User: My starting design is an antibody Fv against a bacterial HMA domain-containing protein. How does it sit?

Target: MIKTNFKITNLDCEACIKLSTMALKKLPSVQTVKINLESGATEVESNQELEWEDIKTALVEVDKIAEK

Starting design: VH: EVQLLESGGGLVQPGGSLRLSCAASGFTLDNLKASWVRQAPGKGLEWVSAIIGPDDDTYYADSVKGRFTISRDNSKNTLYLQMNSLRAEDTAVYYCAKKQKLKWYWGQGTLVTVSS VL: DIQMTQSPSSLSASVGDRVTITCRASQSTYGELNWYQQKPGKAPKLLIYAASNLASGVPSRFSGSGSGTDFTLTISSLQPEDFATYYCQQSSRGAALTFGQGTKVEIK

The two are predicted to dock like this:
Amino acid sequence: MIKTNFKITNLDCEACIKLSTMALKKLPSVQTVKINLESGATEVESNQELEWEDIKTALVEVDKIAEK
Amino acid sequence: EVQLLESGGGLVQPGGSLRLSCAASGFTLDNLKASWVRQAPGKGLEWVSAIIGPDDDTYYADSVKGRFTISRDNSKNTLYLQMNSLRAEDTAVYYCAKKQKLKWYWGQGTLVTVSS
Amino acid sequence: DIQMTQSPSSLSASVGDRVTITCRASQSTYGELNWYQQKPGKAPKLLIYAASNLASGVPSRFSGSGSGTDFTLTISSLQPEDFATYYCQQSSRGAALTFGQGTKVEIK
């Protein structure tokens, strides 16, 4: 399992967590997604290393901005 | 071109009801955030309600809770605001707003006047 | 509840002036901070999203900065079409959109 950690800077509601989780789970080999609503801290577990640009693109589709 | 068009405003007596519609064109209303925002004459912008997917979770300002209901019909590409038990202080231009790929798109507004 | 306070409430300026408008949140939030321009009889127009990102089609004389509780909109050289009311907007907890009270920029 590879863990990728980053921050979603514009989370503003519980529904945003649902949308962000669905978007990130579409990425290759993603197993789990953990998102903290208050801080935006996010951890994605996957079998393969994830490309940063793919993470950013997936989240933009649900109106979210990711930062390392 | 992305456009939002509100309709359904008008003059209504206190205690009455109106249903506002916001038809989207140039993009699909989807699971992302859509909102109603109002502006009383000569006043600032006031958030009214929002709907966000995937479960169509709804959110309301305290001033309208229990009286207003937001909904959307994706088959008609339209956002709705059902306004019941209207009061004089609900008099405002009502805008719909849709967030799409980090940008907010706004309609031109529809006027609701609540007076005797 | 998060309150957004804009400063000043109004200002008078001449074409070519540098204009600075500030927005203060009563507490830090995990939402985004946006700036809007509104002219009489028109819908608000997005200028800046997520504190510092220029919206498409917005002239580069507009810029945004800040983080936490303090945010700034700057117009580097005011143009005749910039006389308008400006609003900051930030998400509170939940899906609410919280707007500042507005800053009216008038011709001197």

Reply: The structures and binding changes described here are all predictions, with nothing measured. Numbering runs sequentially along each chain.

Heavy Ile52 and Pro54 lie against the target's Cys13-to-Met22 stretch, which is mostly helical, while heavy Asp55 and Asp57 form salt bridges with its Lys18. Heavy Lys33 and light Tyr30, Ser91 and Gly94 surround target Asp12. Heavy Leu32, Lys99, Lys101 and Leu102 cover a second target stretch, Val60 to Ile65.

User: Tighter or looser binding after heavy D55E with light Y30N?

Reply: Neither, really, by prediction, so the starting design remains the parent sequence. The longer heavy Glu55 keeps the negative charge and the salt bridge to target Lys18. Light Tyr30 rests against target Leu11, Asp12 and Leu37, whereas the smaller asparagine only grazes that region, suggesting the ring is dispensable here.

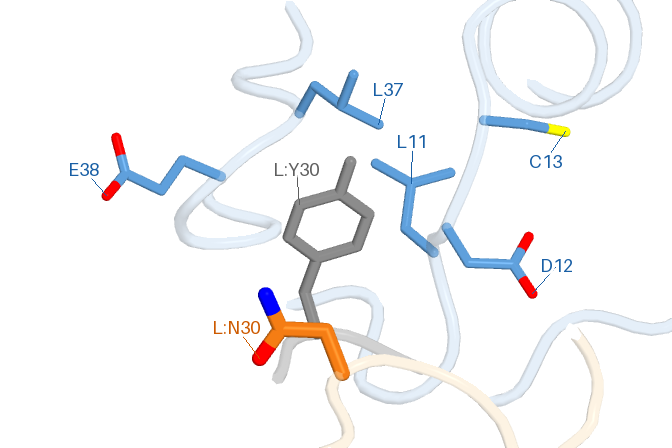
Light Y30N is shown near target Leu11, Asp12 and Leu37, with the old side chain gray, the new one orange and target residues blue. Throughout, dashed lines are the polar contacts of just the one model drawn; a bond that most other predictions lack is treated as absent in the text.

User: Is heavy G53Q likely to make the binder stickier toward the target?

Reply: No, it is predicted to be far less sticky. Heavy Gly53 skims target Ala15 and Leu19, and with glutamine there is no reliable placement of the binder. The loop may need glycine's small size or backbone freedom to fit beside the helix.

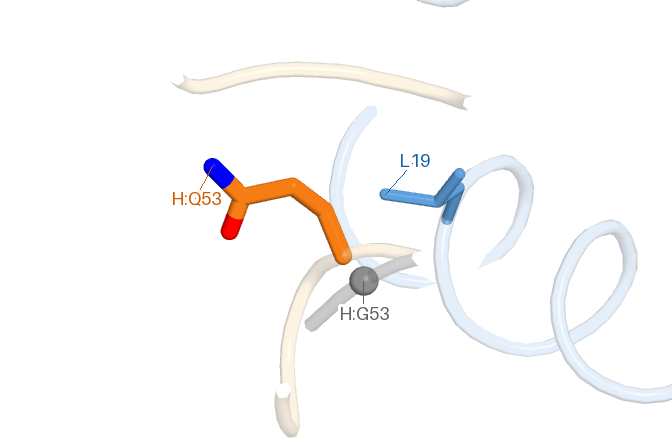
Heavy G53Q is shown with target Leu19.

User: Does heavy I52L help or hurt?

Reply: It helps predicted binding, and this variant becomes the parent sequence. Both side chains contact target Cys13 and Ala15, but now heavy Asp57 also meets Ala15 and heavy Tyr59 meets Cys13. Leucine branches farther from the backbone than isoleucine, which may let its neighbours settle closer to the target.

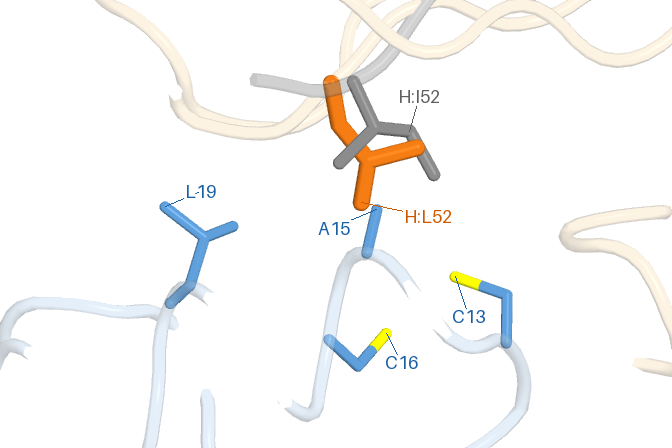
Heavy I52L is shown with target Cys13, Ala15, Cys16 and Leu19.

User: Tighter or looser after heavy K103L?

Reply: Looser, as modelled. Neither residue holds a steady contact with the target, yet the new contacts from heavy Asp57 and Tyr59 disappear. The effect seems indirect, and the contacts do not reveal its route.

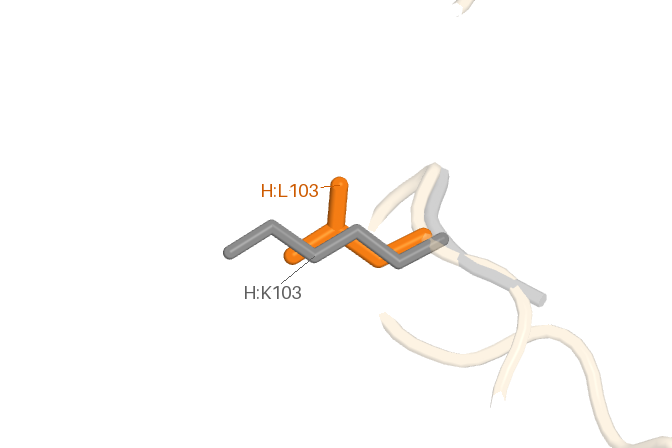
Heavy K103L is shown with no target residue close enough to draw.

User: Are heavy N31I and light E32V together likely to make it stickier?

Reply: No, the prediction is less sticky. Heavy Asn31 only brushes target Leu19, while isoleucine lies against Leu19 and Met22. Light residue 32, however, leaves target Asn10 for Asp63 and Ile65. The binder shifts, and heavy Lys33 loses its salt bridge to target Asp12. Added hydrophobic contact apparently cannot offset that rearrangement.

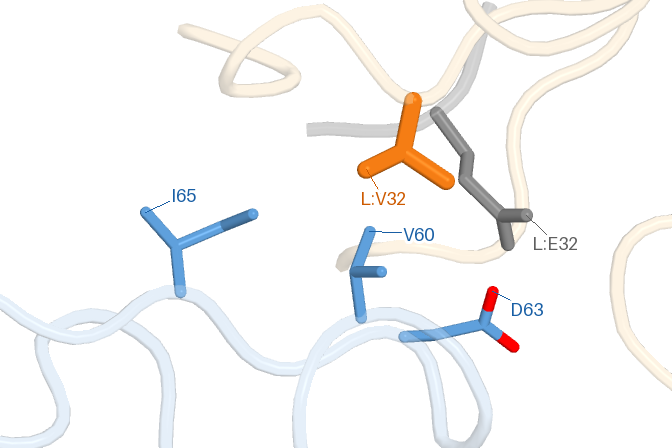
Light E32V is shown in an overlay with target Val60, Asp63 and Ile65.

User: Does light E32K help or hurt?

Reply: It hurts predicted binding badly. Light Glu32 rests on target Asn10, while the oppositely charged lysine finds no lasting partner. Heavy Lys99 gains a salt bridge to target Asp63, but heavy Lys101 loses its bonds to target Glu61 and Asp63, so the disturbance reaches the other chain.

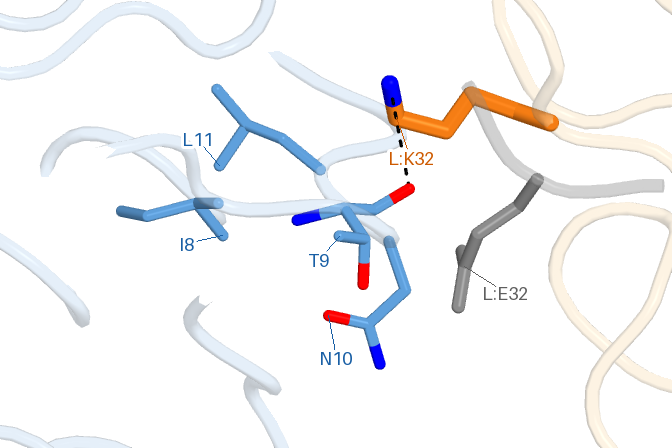
Light E32K is shown in an overlay with target Ile8, Thr9, Asn10 and Leu11.

User: Tighter or looser after heavy K99L with light S92D?

Reply: Neither, really: computed binding is about level, and the parent sequence stays. Heavy Leu99 keeps lysine's contact with target Asp63 and removes a positive charge near target Lys64. Light residue 92 only grazes target Asp12 either way. Aspartate there might trade one repulsion for another, or both replacements may matter little.

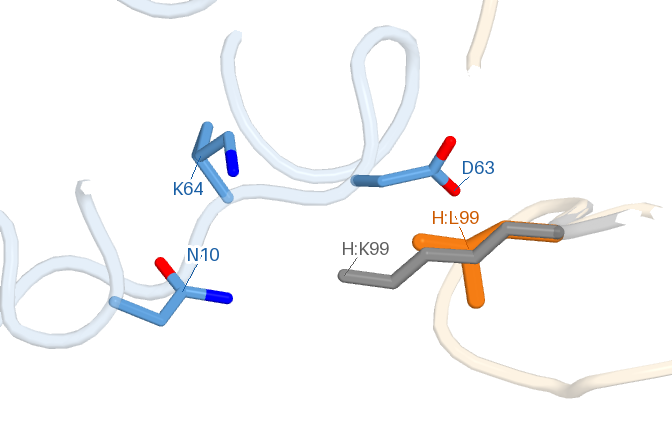
Heavy K99L is shown with target Asn10, Asp63 and Lys64.

User: Is heavy L102P with light A95Y likely to be stickier?

Reply: No, it is expected to be less sticky. Heavy Leu102 nestles among target Val60, Asp63, Lys64 and Ile65, and its backbone hydrogen-bonds to Asp63. Proline, which lacks a backbone NH, keeps none of this. Light Tyr95 retains alanine's contact with target Cys13, but the binder moves and heavy Lys33 parts from target Asp12. Proline is the likelier cause, though tyrosine's bulk may contribute.

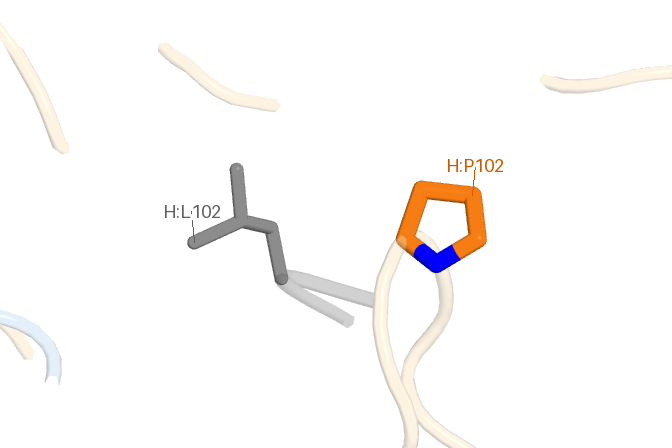
Heavy L102P is shown in an overlay, with no target residue close enough to draw.

User: Does light E32S help or hurt?

Reply: It hurts greatly in the prediction. Serine loses glutamate's contact with target Asn10, and light Ser91 comes away from target Asp12. Since a small neutral residue and a long positive one both fare poorly, glutamate's combination of reach and negative charge probably matters.

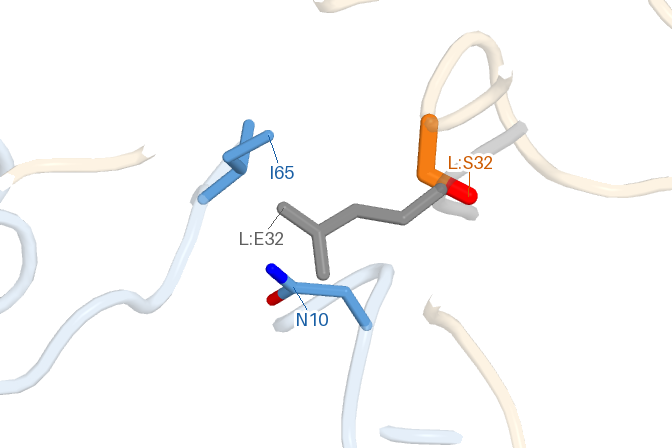
Light E32S is shown with target Asn10 and Ile65.

User: Tighter or looser after heavy L52Y with heavy Y59F?

Reply: Far looser, as computed. Heavy Tyr52 adds target Cys16 and Leu19 to leucine's contacts, but heavy Phe59 loses tyrosine's hold on target Cys13, and heavy Asp57 leaves target Ala15 and Lys18. The larger ring may prop the loop away, or the missing hydroxyl at 59 may matter.

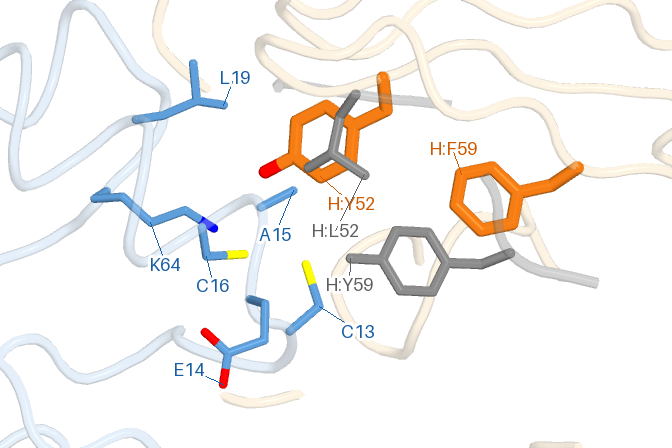
Heavy L52Y and Y59F are shown with target Cys13, Ala15, Cys16 and Leu19.

User: Is heavy N31I with light S91T likely to make it stickier?

Reply: Yes, it is predicted to be stickier, and both replacements enter the parent sequence. Heavy Ile31 turns a glancing contact with target Leu19 into packing against Leu19 and Met22, a natural hydrophobic match. Light Thr91 meets target Asp12 as serine does. The gain comes despite light Arg93 losing its salt bridge to target Glu38. Isoleucine is the plausible source, though no variant isolates it.

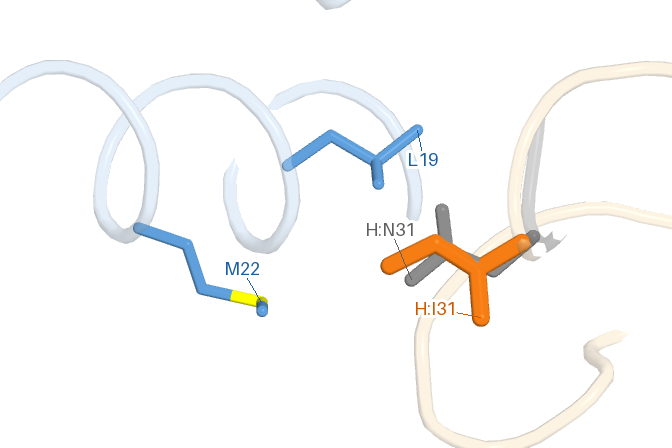
Heavy N31I is shown with target Leu19 and Met22.

User: Does heavy G53S with light A50E help or hurt?

Reply: It hurts modelled binding severely. In the parent sequence, heavy Gly53 skims the target helix and light Ala50 brushes target Ile65; the variant has no dependable pose. The echo of G53Q suggests that even a small side chain is unwelcome at heavy 53, although light Glu50 could share the blame.

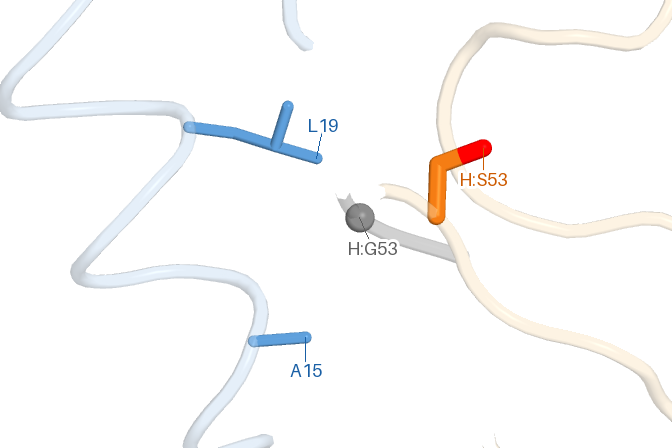
Heavy G53S is shown with target Ala15 and Leu19.

User: Tighter or looser after heavy D55L with light S92A?

Reply: Much looser, by prediction. Heavy Asp55's salt bridge with target Lys18 gives way to a faint leucine contact, while light residue 92 stays at the fringe of target Asp12. Light Arg93 regains target Glu38 without making up the loss. With glutamate tolerated earlier, this points to a need for negative charge at heavy 55.

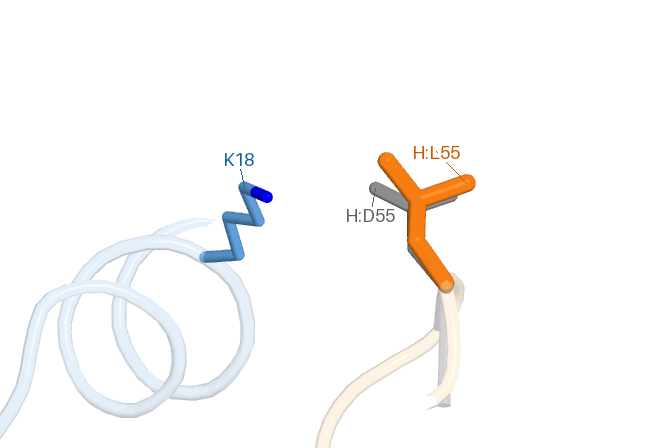
Heavy D55L is shown with target Lys18.

User: Is heavy K33R with light T91S likely to be stickier?

Reply: Yes, the prediction is stickier, making this the parent sequence. Heavy Arg33 keeps lysine's salt bridge to target Asp12, although it also nears the positive target Lys64. Light 91 returns to serine and now only grazes Asp12. Arginine's broad, flat charged group may grip the carboxylate better, but the two effects cannot be separated.

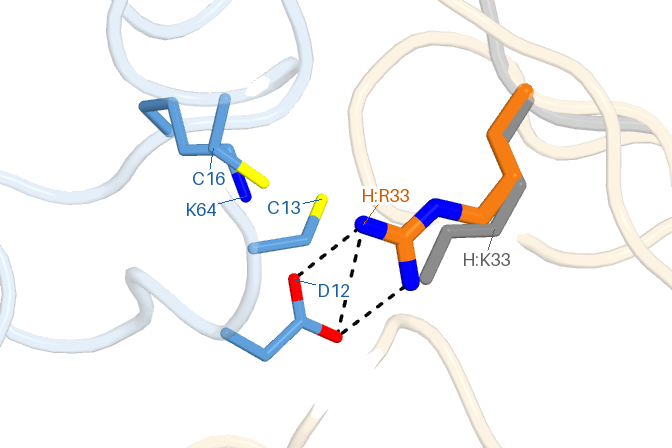
Heavy K33R is shown with target Asp12, Cys13, Cys16 and Lys64.

User: Does heavy K99L with light E32T help or hurt?

Reply: It hurts computed binding sharply. In the parent sequence, light Glu32 hydrogen-bonds to target Asn10 and heavy Lys99 leans on target Asp63; the variant cannot be placed with confidence. K99L is tolerated in an earlier pairing, so losing the glutamate is the stronger suspect.

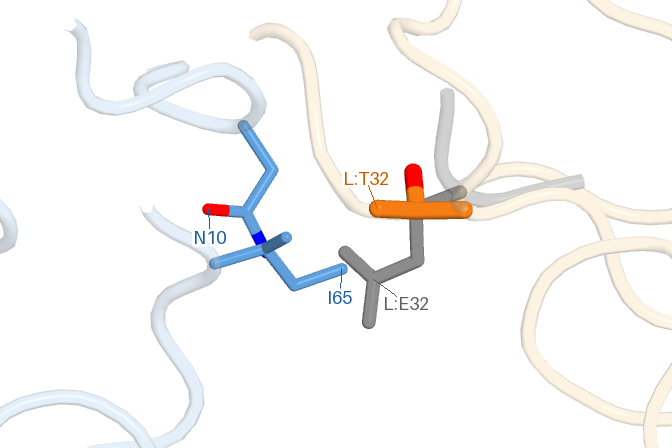
Light E32T is shown in an overlay with target Asn10 and Ile65.

User: Tighter or looser after heavy R33K with heavy Y59D?

Reply: Far looser, as modelled. Heavy Arg33 pairs with target Asp12, while heavy Tyr59 covers target Cys13 and Ala15 and hydrogen-bonds to the Ala15 backbone. Neither new residue holds a steady contact, and heavy Asp57 loses target Lys18. Lysine at 33 reaches Asp12 in earlier designs, which implicates the exchange of an aromatic ring for a short acid.

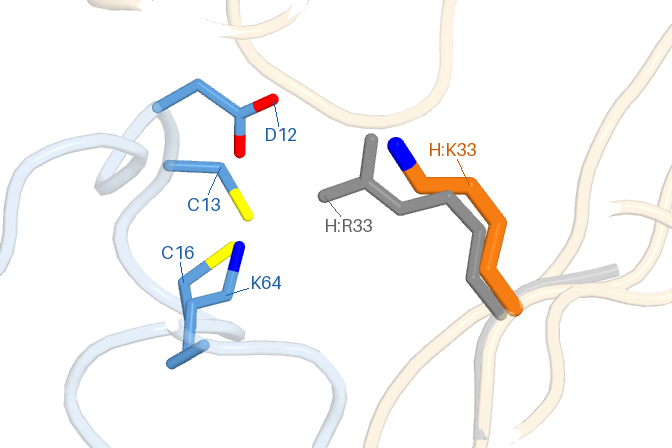
Heavy R33K is shown with target Asp12, Cys13, Cys16 and Lys64.

User: Is heavy K103L with light E32T likely to make it stickier?

Reply: No, it is expected to be far less sticky. Heavy 103 has no stable target partner before or after. Light Thr32 gives up the hydrogen bond to target Asn10 and touches Ile65 instead, while heavy Leu52 and Tyr59 lose target Cys13. Both positions are sensitive on their own, so both replacements may contribute.

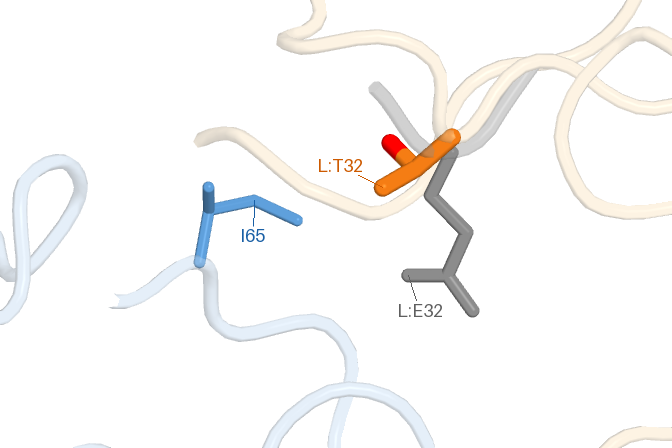
Light E32T is shown in an overlay with target Ile65.

User: Does heavy K99L with heavy K103L help or hurt?

Reply: It hurts predicted binding greatly. Heavy residue 99 moves from target Asp63 to Val62, and heavy 103 still lacks a steady contact. The binder shifts, pulling heavy Ile31 off target Leu19 and Met22 and heavy Arg33 off target Asp12. Replacing two charges with hydrophobic groups may reshape the third heavy loop.

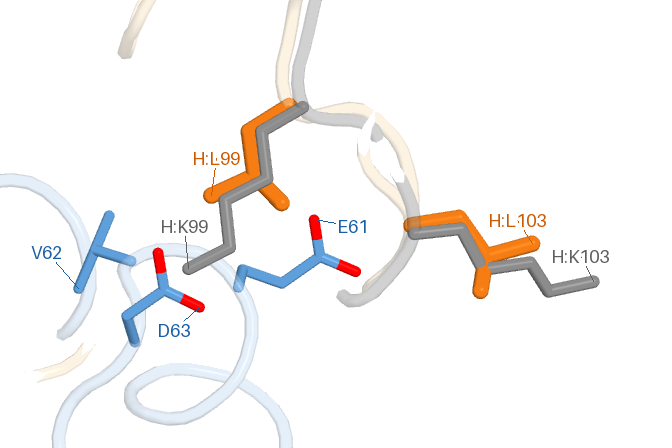
Heavy K99L and K103L are shown in an overlay with target Glu61, Val62 and Asp63.

User: Which design comes out best?

Reply: The one carrying heavy N31I, K33R and I52L, with the light chain back at its starting sequence. Its predicted binding is far better than the starting design's, and its interface is modelled with confidence.

Final design: VH: EVQLLESGGGLVQPGGSLRLSCAASGFTLDILRASWVRQAPGKGLEWVSAILGPDDDTYYADSVKGRFTISRDNSKNTLYLQMNSLRAEDTAVYYCAKKQKLKWYWGQGTLVTVSS VL: DIQMTQSPSSLSASVGDRVTITCRASQSTYGELNWYQQKPGKAPKLLIYAASNLASGVPSRFSGSGSGTDFTLTISSLQPEDFATYYCQQSSRGAALTFGQGTKVEIK

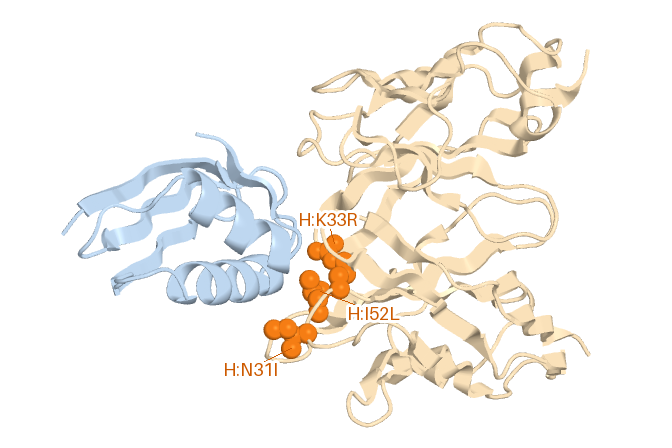
The whole final complex shows the target in pale blue and the binder in pale orange, with side chains that differ from the start as orange spheres.

User: What does this target want from a binder?

Reply: Along the target's Cys13-to-Met22 stretch, the predictions favor medium hydrophobic side chains, heavy Ile31 and Leu52, supported by heavy Pro54 and the ring of Tyr59, with glycine kept at heavy 53. They favor matched polar partners around that patch: acids at heavy 55 and 57 for target Lys18, a positive residue, probably best arginine, at heavy 33 for target Asp12, and light Glu32 for target Asn10. On the second stretch, heavy Lys101 pairs with target Glu61, and heavy Leu102 supplies packing and a backbone bond to target Asp63.

The predictions disfavor replacing light Glu32, enlarging heavy Gly53, or putting leucine at heavy 103, even though that position has no steady target contact. Paired replacements also argue, less directly, against a bulky ring at heavy 52, a hydrophobic residue at heavy 55, an acid at heavy 59 and proline at heavy 102. New contacts tend to be favored only when the binder keeps its hold on target Asn10, Asp12 and Lys18.